Mutations in a minibinder against a macro domain-containing protein

The target is a macro domain-containing protein, with the sequence: MNIDIIVGDITALDVDAIVNAANSTLLGGGGVDGAIHRAAGPRLMEACLAIPELSPGVRCPTGEARITAGFDLKARYIIHTVGPIWLGGQSGEPEQLASCYRQSLALATEYDLASIAFPAISCGVYGYPPHRAARVAVRTLLDAPEGGPSVVRVCCFSEDMAATWREALSGAR

The starting binder is: MRLSKEDIIEARLYLHLYGEEDTEPTRLLKRVFEILRDSDGEISDDDYRRVREILREYRELKAR

Co-folded model of the target and the binder:
């Protein structure tokens, strides 16, 4: 597994799957979620609406992932995952965040995908402290089972975020 | 003093859905998280009162 930290627009990447930092409804929002919906086009909303609700308003619980086509994106697939809202770290947030990475990689393995790009899950308006999120992410990716994507990218919004992820990756290796 | 989990969840979800729009509710909630910043949820009594006042105003606007 080759892990690369980049700064850029995740919706423009030519990879097999990009990961969407979604909410439990899977029906869009702002941030990365909004950018992905805008770039993928309106068929993405139709696909998300077809994903069954497990309970009212919940198509994907926190810590889980679901897959759709990429539609108008260069990426072939979108893996929608719901990261934790930061509540101070004592409500299971690290385990839920790790589960996002694990379940997204499991879907990529199931679909025989060679490459996947992650955003900094939960580090936007969900408020997960970037240094803590990066440590969880990097450890989870490095501990991933064999047979998954050989190329893993973490696509950061800013150079400051990328520096945080690069530091965590260096410290874990 | 600590803001309730329910208040934090509500505010974060609103910003996820609508936070790119420059509206009074989104400006109010962004101020809440400026006050909370890197705290693990424990803030001064004065900051708690400030945050409670902002949340009250946000809820009045949202109810319209």
């Amino acid at each position: 597994m080759n892990i690369d930290i980049i700064v850029g627009d995740i919706t423009a990447l030519d990879v097999d799957a990009i990961v969407n930092a979604a909410n439990s409804t899977l029906l869009g929002g702002g941030g990365v979620d909004g950018a992905i919906h805008r770039a993928a086009g309106p068929r993405l909303m139709e696909a998300c609406l077809a994903i069954p609700e497990l309970s009212p308003g919940v198509r994907c619980p926190t810590g889980e992932a679901r897959i759709t086509a990429g539609f108008d994106l260069k990426a072939r697939y979108i893996i929608h995952t719901v990261g934790p809202i930061w509540l101070g770290g004592q409500s299971g947030e690290p385990e839920q965040l790790a589960s996002c990475y694990r379940q997204s990689l499991a879907l990529a393995t199931e679909y025989d995908l060679a490459s996947i790009a992650f955003p900094a899950i939960s580090c936007g308006v969900y408020g997960y402290p970037p240094h803590r999120a990066a440590r969880v992410a990097v450890r989870t990716l490095l501990d991933a089972p064999e047979g998954g994507p050989s190329v893993v990218r973490v696509c950061c919004f800013s150079e400051d975020m990328a520096a945080t992820w690069r530091e965590a990756l260096s410290g874990a290796r | 003093m600590r803001l309730s989990k329910e208040d934090i969840i509500e505010a974060r979800l609103y910003l996820h859905l609508y936070g790119e729009e420059d509206t009074e509710p989104t400006r109010l909630l962004k101020r809440v998280f400026e006050i909370l910043r890197d705290s693990d949820g424990e803030i001064s009594d004065d900051d708690y009162r400030r945050v409670r006042e902002i949340l009250r105003e946000y809820r009045e606007l949202k109810a319209r």

All structures and outcomes here come from computational prediction, and none is measured.

Round 1 tests I8W+E20L, which ranks far worse than the starting design and yields no reliable complex. In the starting binder's first helix, I8 rests on target L87, while E20 lies against target G30, hydrogen-bonds to the G31 backbone and forms a salt bridge with R38. Leucine can make neither polar contact and tryptophan adds considerable bulk, so either could be responsible.

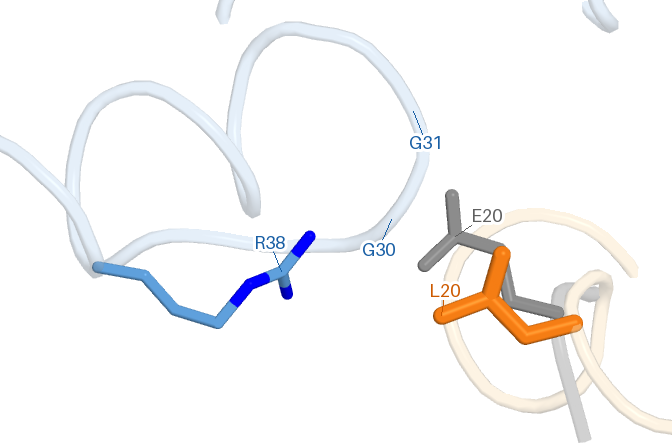
E20L near target G30, G31 and R38, with the old side chain gray, the new one orange and target residues blue. Here and below, any dashes link polar atoms that lie close in one sampled model; the text goes by what most predictions agree on, which may be fewer bonds.

In round 2, L17A comes out behind the starting design in the prediction. Binder L17, on the same helix, only grazes target N23 and the G28 to G30 loop, and alanine still brushes G29 and G30. Binder R12 and H16 gain contact with target V125, but H16 loses its hydrogen bond to target D33, suggesting that the leucine helps position its neighbor.

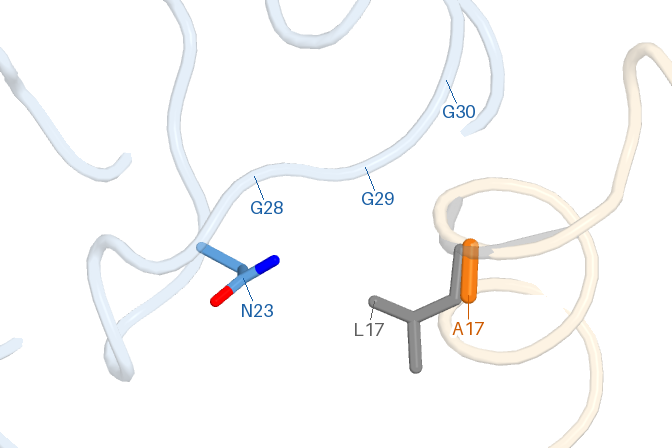
L17A beside target N23, G28, G29 and G30.

Round 3 introduces L15V, and the modelled interaction gets stronger. Both side chains sit against target V125, but with valine, binder loop residue D38 gains a backbone hydrogen bond to target W86 and contact with P129. The shorter side chain may let the binder settle closer. L15V is carried into the running best.

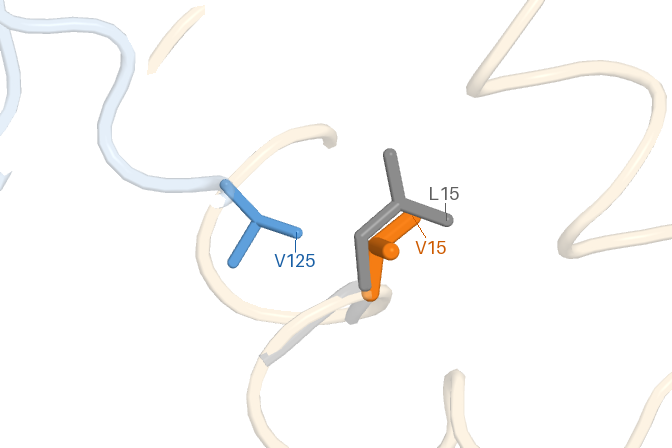
L15V beside target V125.

K5R+R12K, in round 4, ranks far worse, with no dependable placement of the binder. On the first helix, K5 touches target L87 and hydrogen-bonds to S91, while R12 lies on target I85 and Y126 and hydrogen-bonds to the V125 backbone. Both charges are preserved, so side-chain shape or reach probably matters at one position or both.

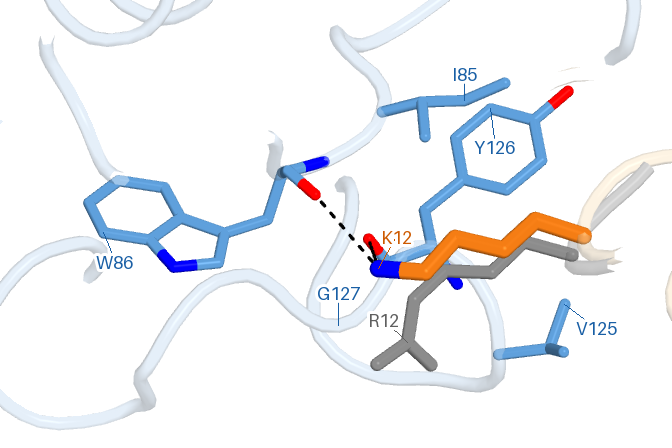
R12K with target I85, W86, V125, Y126 and G127.

Round 5 tests H16F+G19Q, which is predicted to improve binding. Binder H16 contacts target N23, D33 and Y126, hydrogen-bonding to the first two. Phenylalanine gives up those side-chain bonds but adds packing against target A22, G29 and V125, and the backbone hydrogen bond to G30 survives. Binder Q19 reaches target G30, where glycine had no consistent contact. Broader nonpolar packing and a steadier helix without glycine could each contribute, and both mutations join the running best.

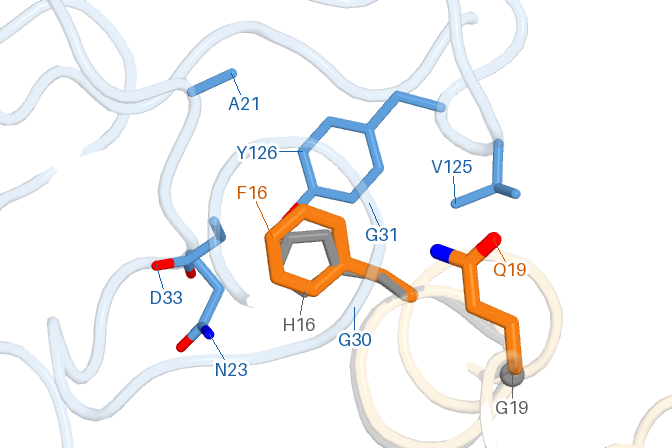
H16F and G19Q among target A21, N23, G30, G31, D33, V125 and Y126.

With F16Y in round 6, the modelled interaction gets much weaker. Tyrosine keeps most of the ring's packing and adds hydrogen bonds to target D33 and the backbone of A21 and N23, but loses contact with V125. The new bonds may not repay the cost of burying a hydroxyl and shifting the ring.

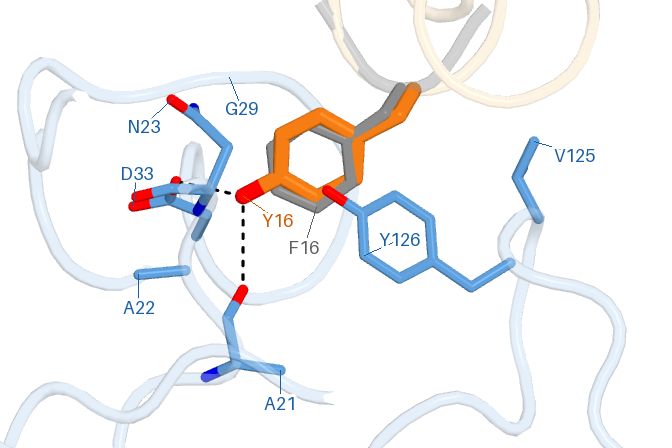
F16Y among target A21, A22, N23, G29, D33, V125 and Y126.

In round 7, E20W+D40W falls far behind the running best, and the prediction settles on no clear binding mode. Tryptophan removes the binder's salt bridge to target R38 and puts a large ring by the glycine-rich loop. D40, in a binder loop, only skims target L87 and G88. The two effects cannot be separated.

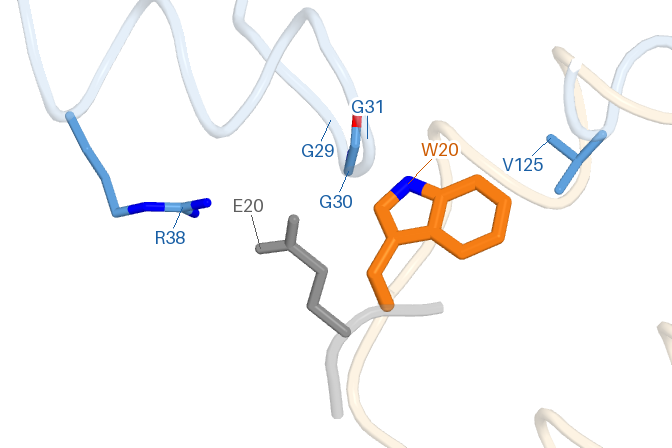
E20W, overlaid on the earlier design's pose, near target G29, G30, G31, R38 and V125.

Round 8 tries L17S, which ranks far worse and leaves the binder's position uncertain. The leucine's marginal contacts with target N23 and G28 to G30 hardly explain this. Serine is polar and less favorable in helices, so the cost may lie in the binder's own structure.

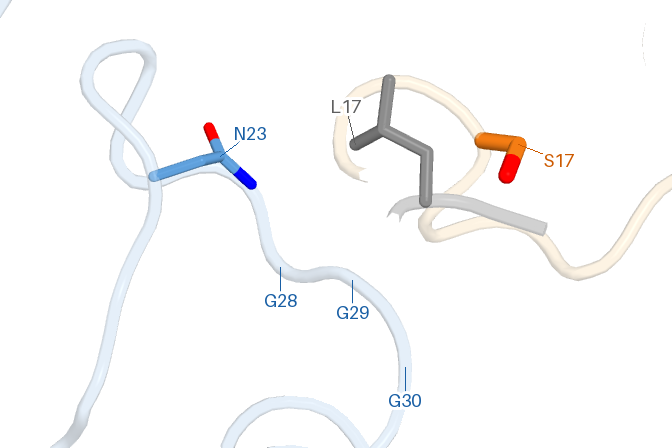
L17S beside target N23, G28, G29 and G30.

I9L+D40Y, in round 9, is predicted to impair binding severely, and no credible complex emerges. Binder I9, in the first helix, packs against target I85 and L87. Leucine is equally hydrophobic but branches differently, while tyrosine replaces a small charged loop residue with a ring. Either change may be the cause.

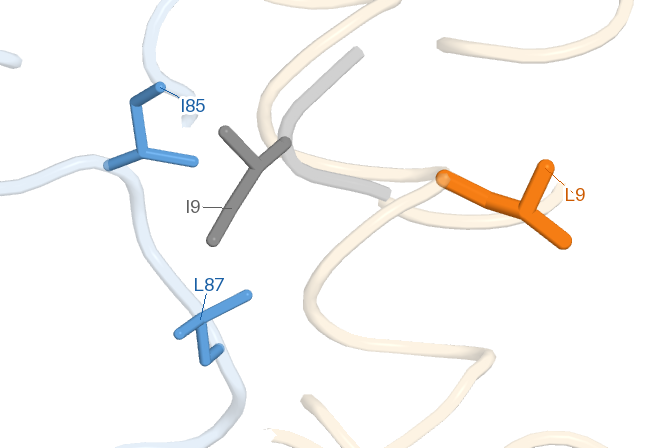
I9L, overlaid on the earlier design's pose, with target I85 and L87.

Round 10 pairs K5H+R12E and comes out far behind, without a trustworthy pose. Histidine may be too short to reach target S91 as lysine does. Glutamate reverses the charge at binder position 12 and cannot donate arginine's hydrogen bond to the target V125 backbone.

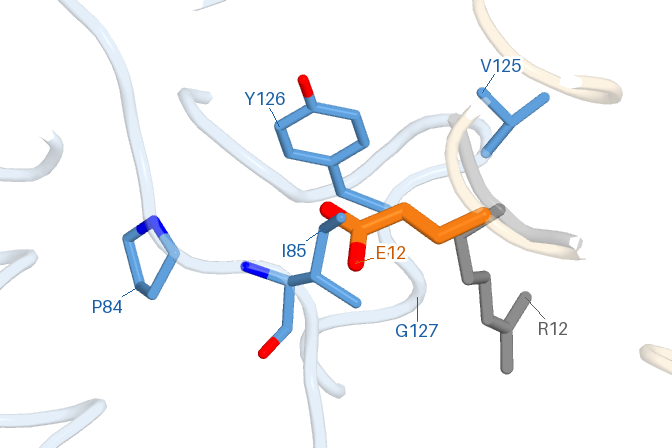
R12E, overlaid on the earlier design's pose, near target P84, I85, V125, Y126 and G127.

In round 11, D40Q ranks far worse, with no well-defined complex. The aspartate's faint contact with target L87 and G88 does not account for this, although its charge or shape may support the binder's loop. Since a change here is costly alone, the pairs in rounds 7 and 9 say little about E20W or I9L.

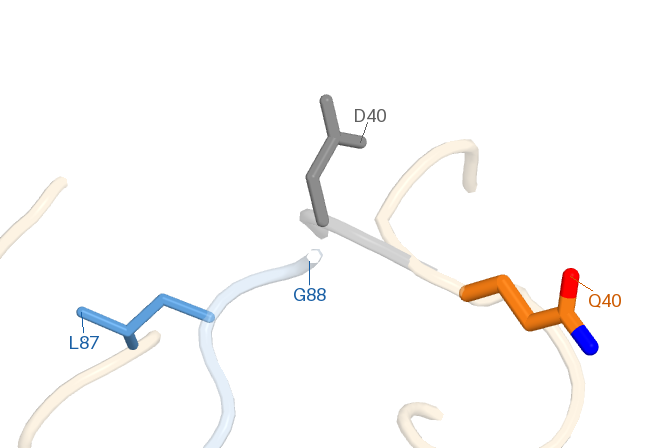
D40Q, overlaid on the earlier design's pose, beside target L87 and G88.

The mutation in round 12 is I9W, and the modelled interaction gets far weaker, with no reliable docking. The compact isoleucine fits against target I85 and L87, where an indole ring is probably too large despite being hydrophobic.

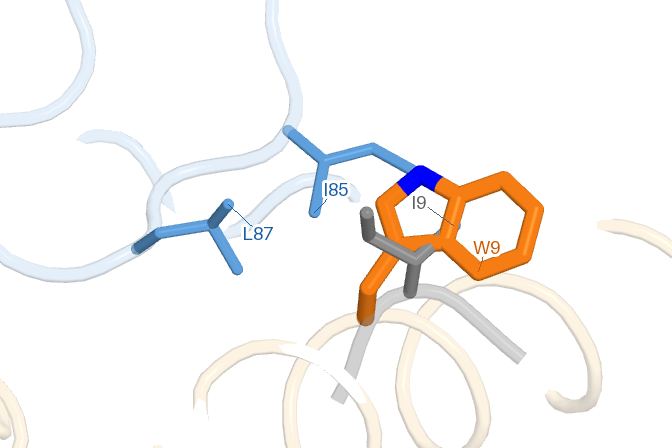
I9W against target I85 and L87.

Round 13 tests L17V, which lands far behind the running best with no convincing pose. Loss of size near target N23 and G28 to G30 is an incomplete explanation, because the smaller alanine retained a pose, albeit in an earlier background. Valine and serine both favor helices less than leucine or alanine, which may matter at this binder position.

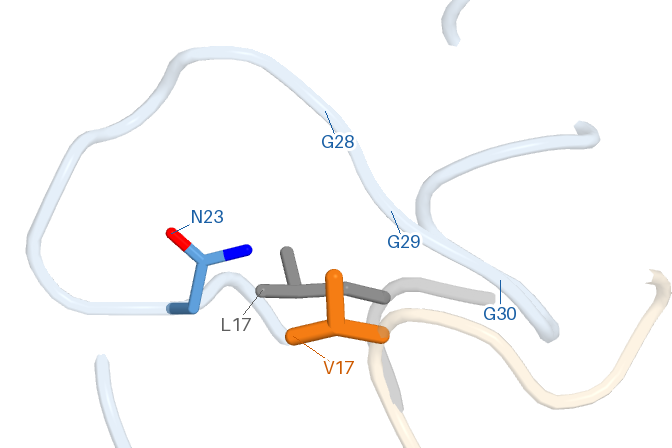
L17V beside target N23, G28, G29 and G30.

In round 14, I8M+D40M ranks much worse, and the binder cannot be placed with confidence. Methionine is more flexible than the isoleucine resting on target L87. However, it also replaces the sensitive binder D40, so the effect of I8M remains unknown.

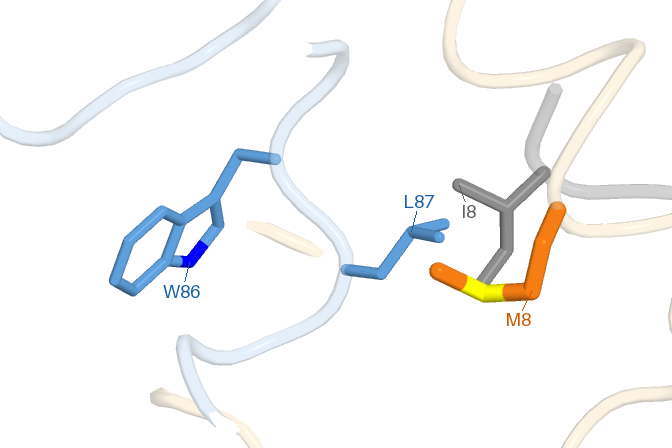
I8M, overlaid on the earlier design's pose, near target W86 and L87.

K5L, in round 15, is predicted to impair binding greatly and gives no dependable complex. Leucine could in principle pack on target L87, but it has neither the charge of lysine nor a donor for target S91. The long chain and amine tip of binder K5 may both be needed.

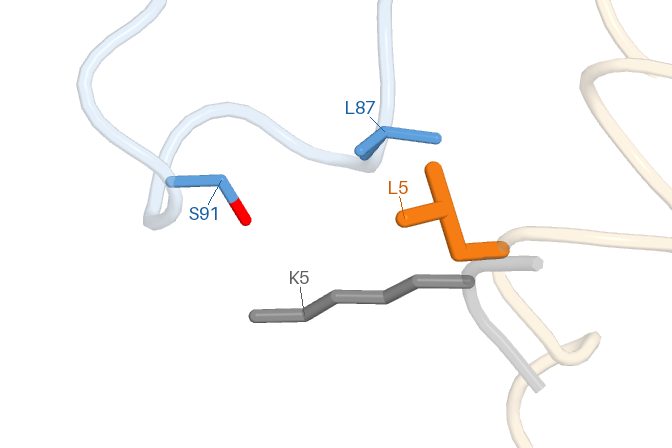
K5L near target L87 and S91.

Round 16 combines I8L+E20Q, which comes out far behind with an unresolved pose. Glutamine keeps the length of binder E20 but cannot form a salt bridge with target R38, and leucine presents a different shape to target L87. The lost charge is a plausible cause, though it is not isolated.

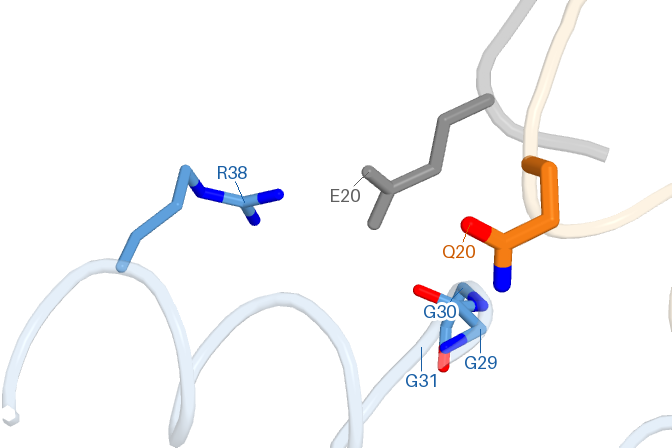
E20Q, overlaid on the earlier design's pose, near target G29, G30, G31 and R38.

With R12E+E20K in round 17, the design ranks far worse and has no reliable binding mode. The swap preserves the binder's net charge, but removes the donor to the target V125 backbone and places a positive charge near target R38, where repulsion is expected.

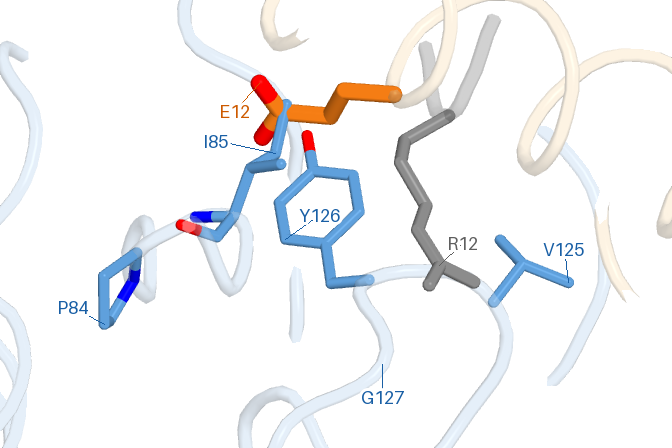
R12E, overlaid on the earlier design's pose, with target P84, I85, V125, Y126 and G127.

Round 18 tests E20D, and the modelled interaction gets stronger. Aspartate retains the packing on target G30, the hydrogen bond to the G31 backbone and the salt bridge with R38. These unchanged contacts do not explain the gain, though a shorter side chain may give up less flexibility in making them. E20D enters the running best.

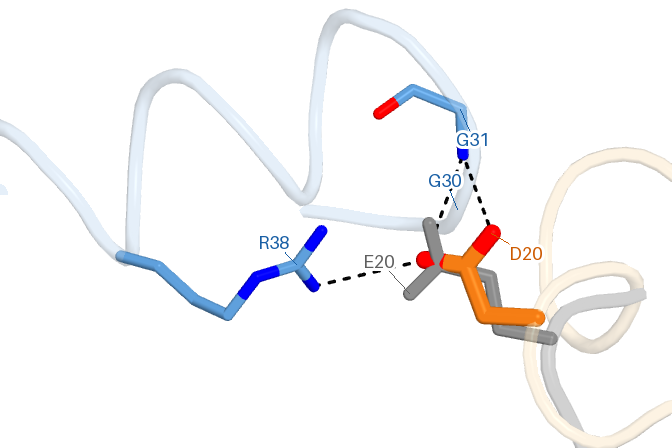
E20D with target G30, G31 and R38.

The best design overall carries L15V+H16F+G19Q+E20D, ranks far better than the start and has a confidently predicted interface. Its sequence is: MRLSKEDIIEARLYVFLYQDEDTEPTRLLKRVFEILRDSDGEISDDDYRRVREILREYRELKAR

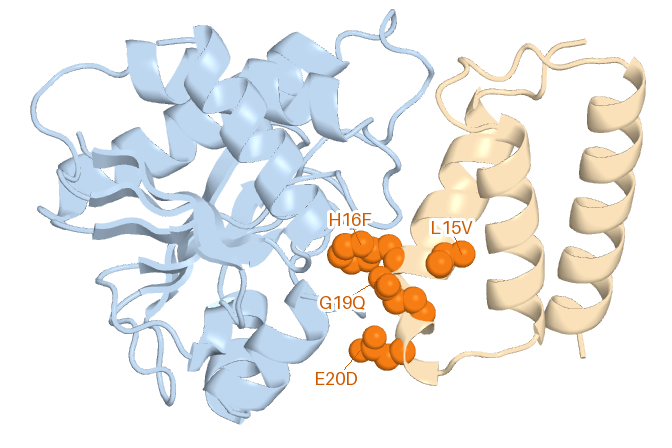
The final complex, with the target pale blue, the binder pale orange and side chains that differ from the start as orange spheres.

The predictions favor a binder whose first helix carries most of the interface. At one end, they favor lysine at position 5 for target L87 and S91, and compact hydrophobic residues at 8 and 9 against target L87 and, for 9, I85. R12 lies over target I85 and Y126 and bonds to the V125 backbone, while valine at 15 suits V125 and accompanies contact of binder D38 with target W86 and P129. The evidence for positions 8 and 12 comes only from paired mutations.

Further along, the favored combination is phenylalanine at 16, among target A21 to N23, G29, D33, V125 and Y126, with glutamine at 19 on target G30. Position 20 does best with a short acidic side chain facing target G31 and R38, and every design lacking an acid there ranks far worse, though each carries a second mutation. The predictions argue against tyrosine at 16, tryptophan at 9 and leucine at 5, and against replacing binder L17 or D40, which appear to matter despite making little contact with the target.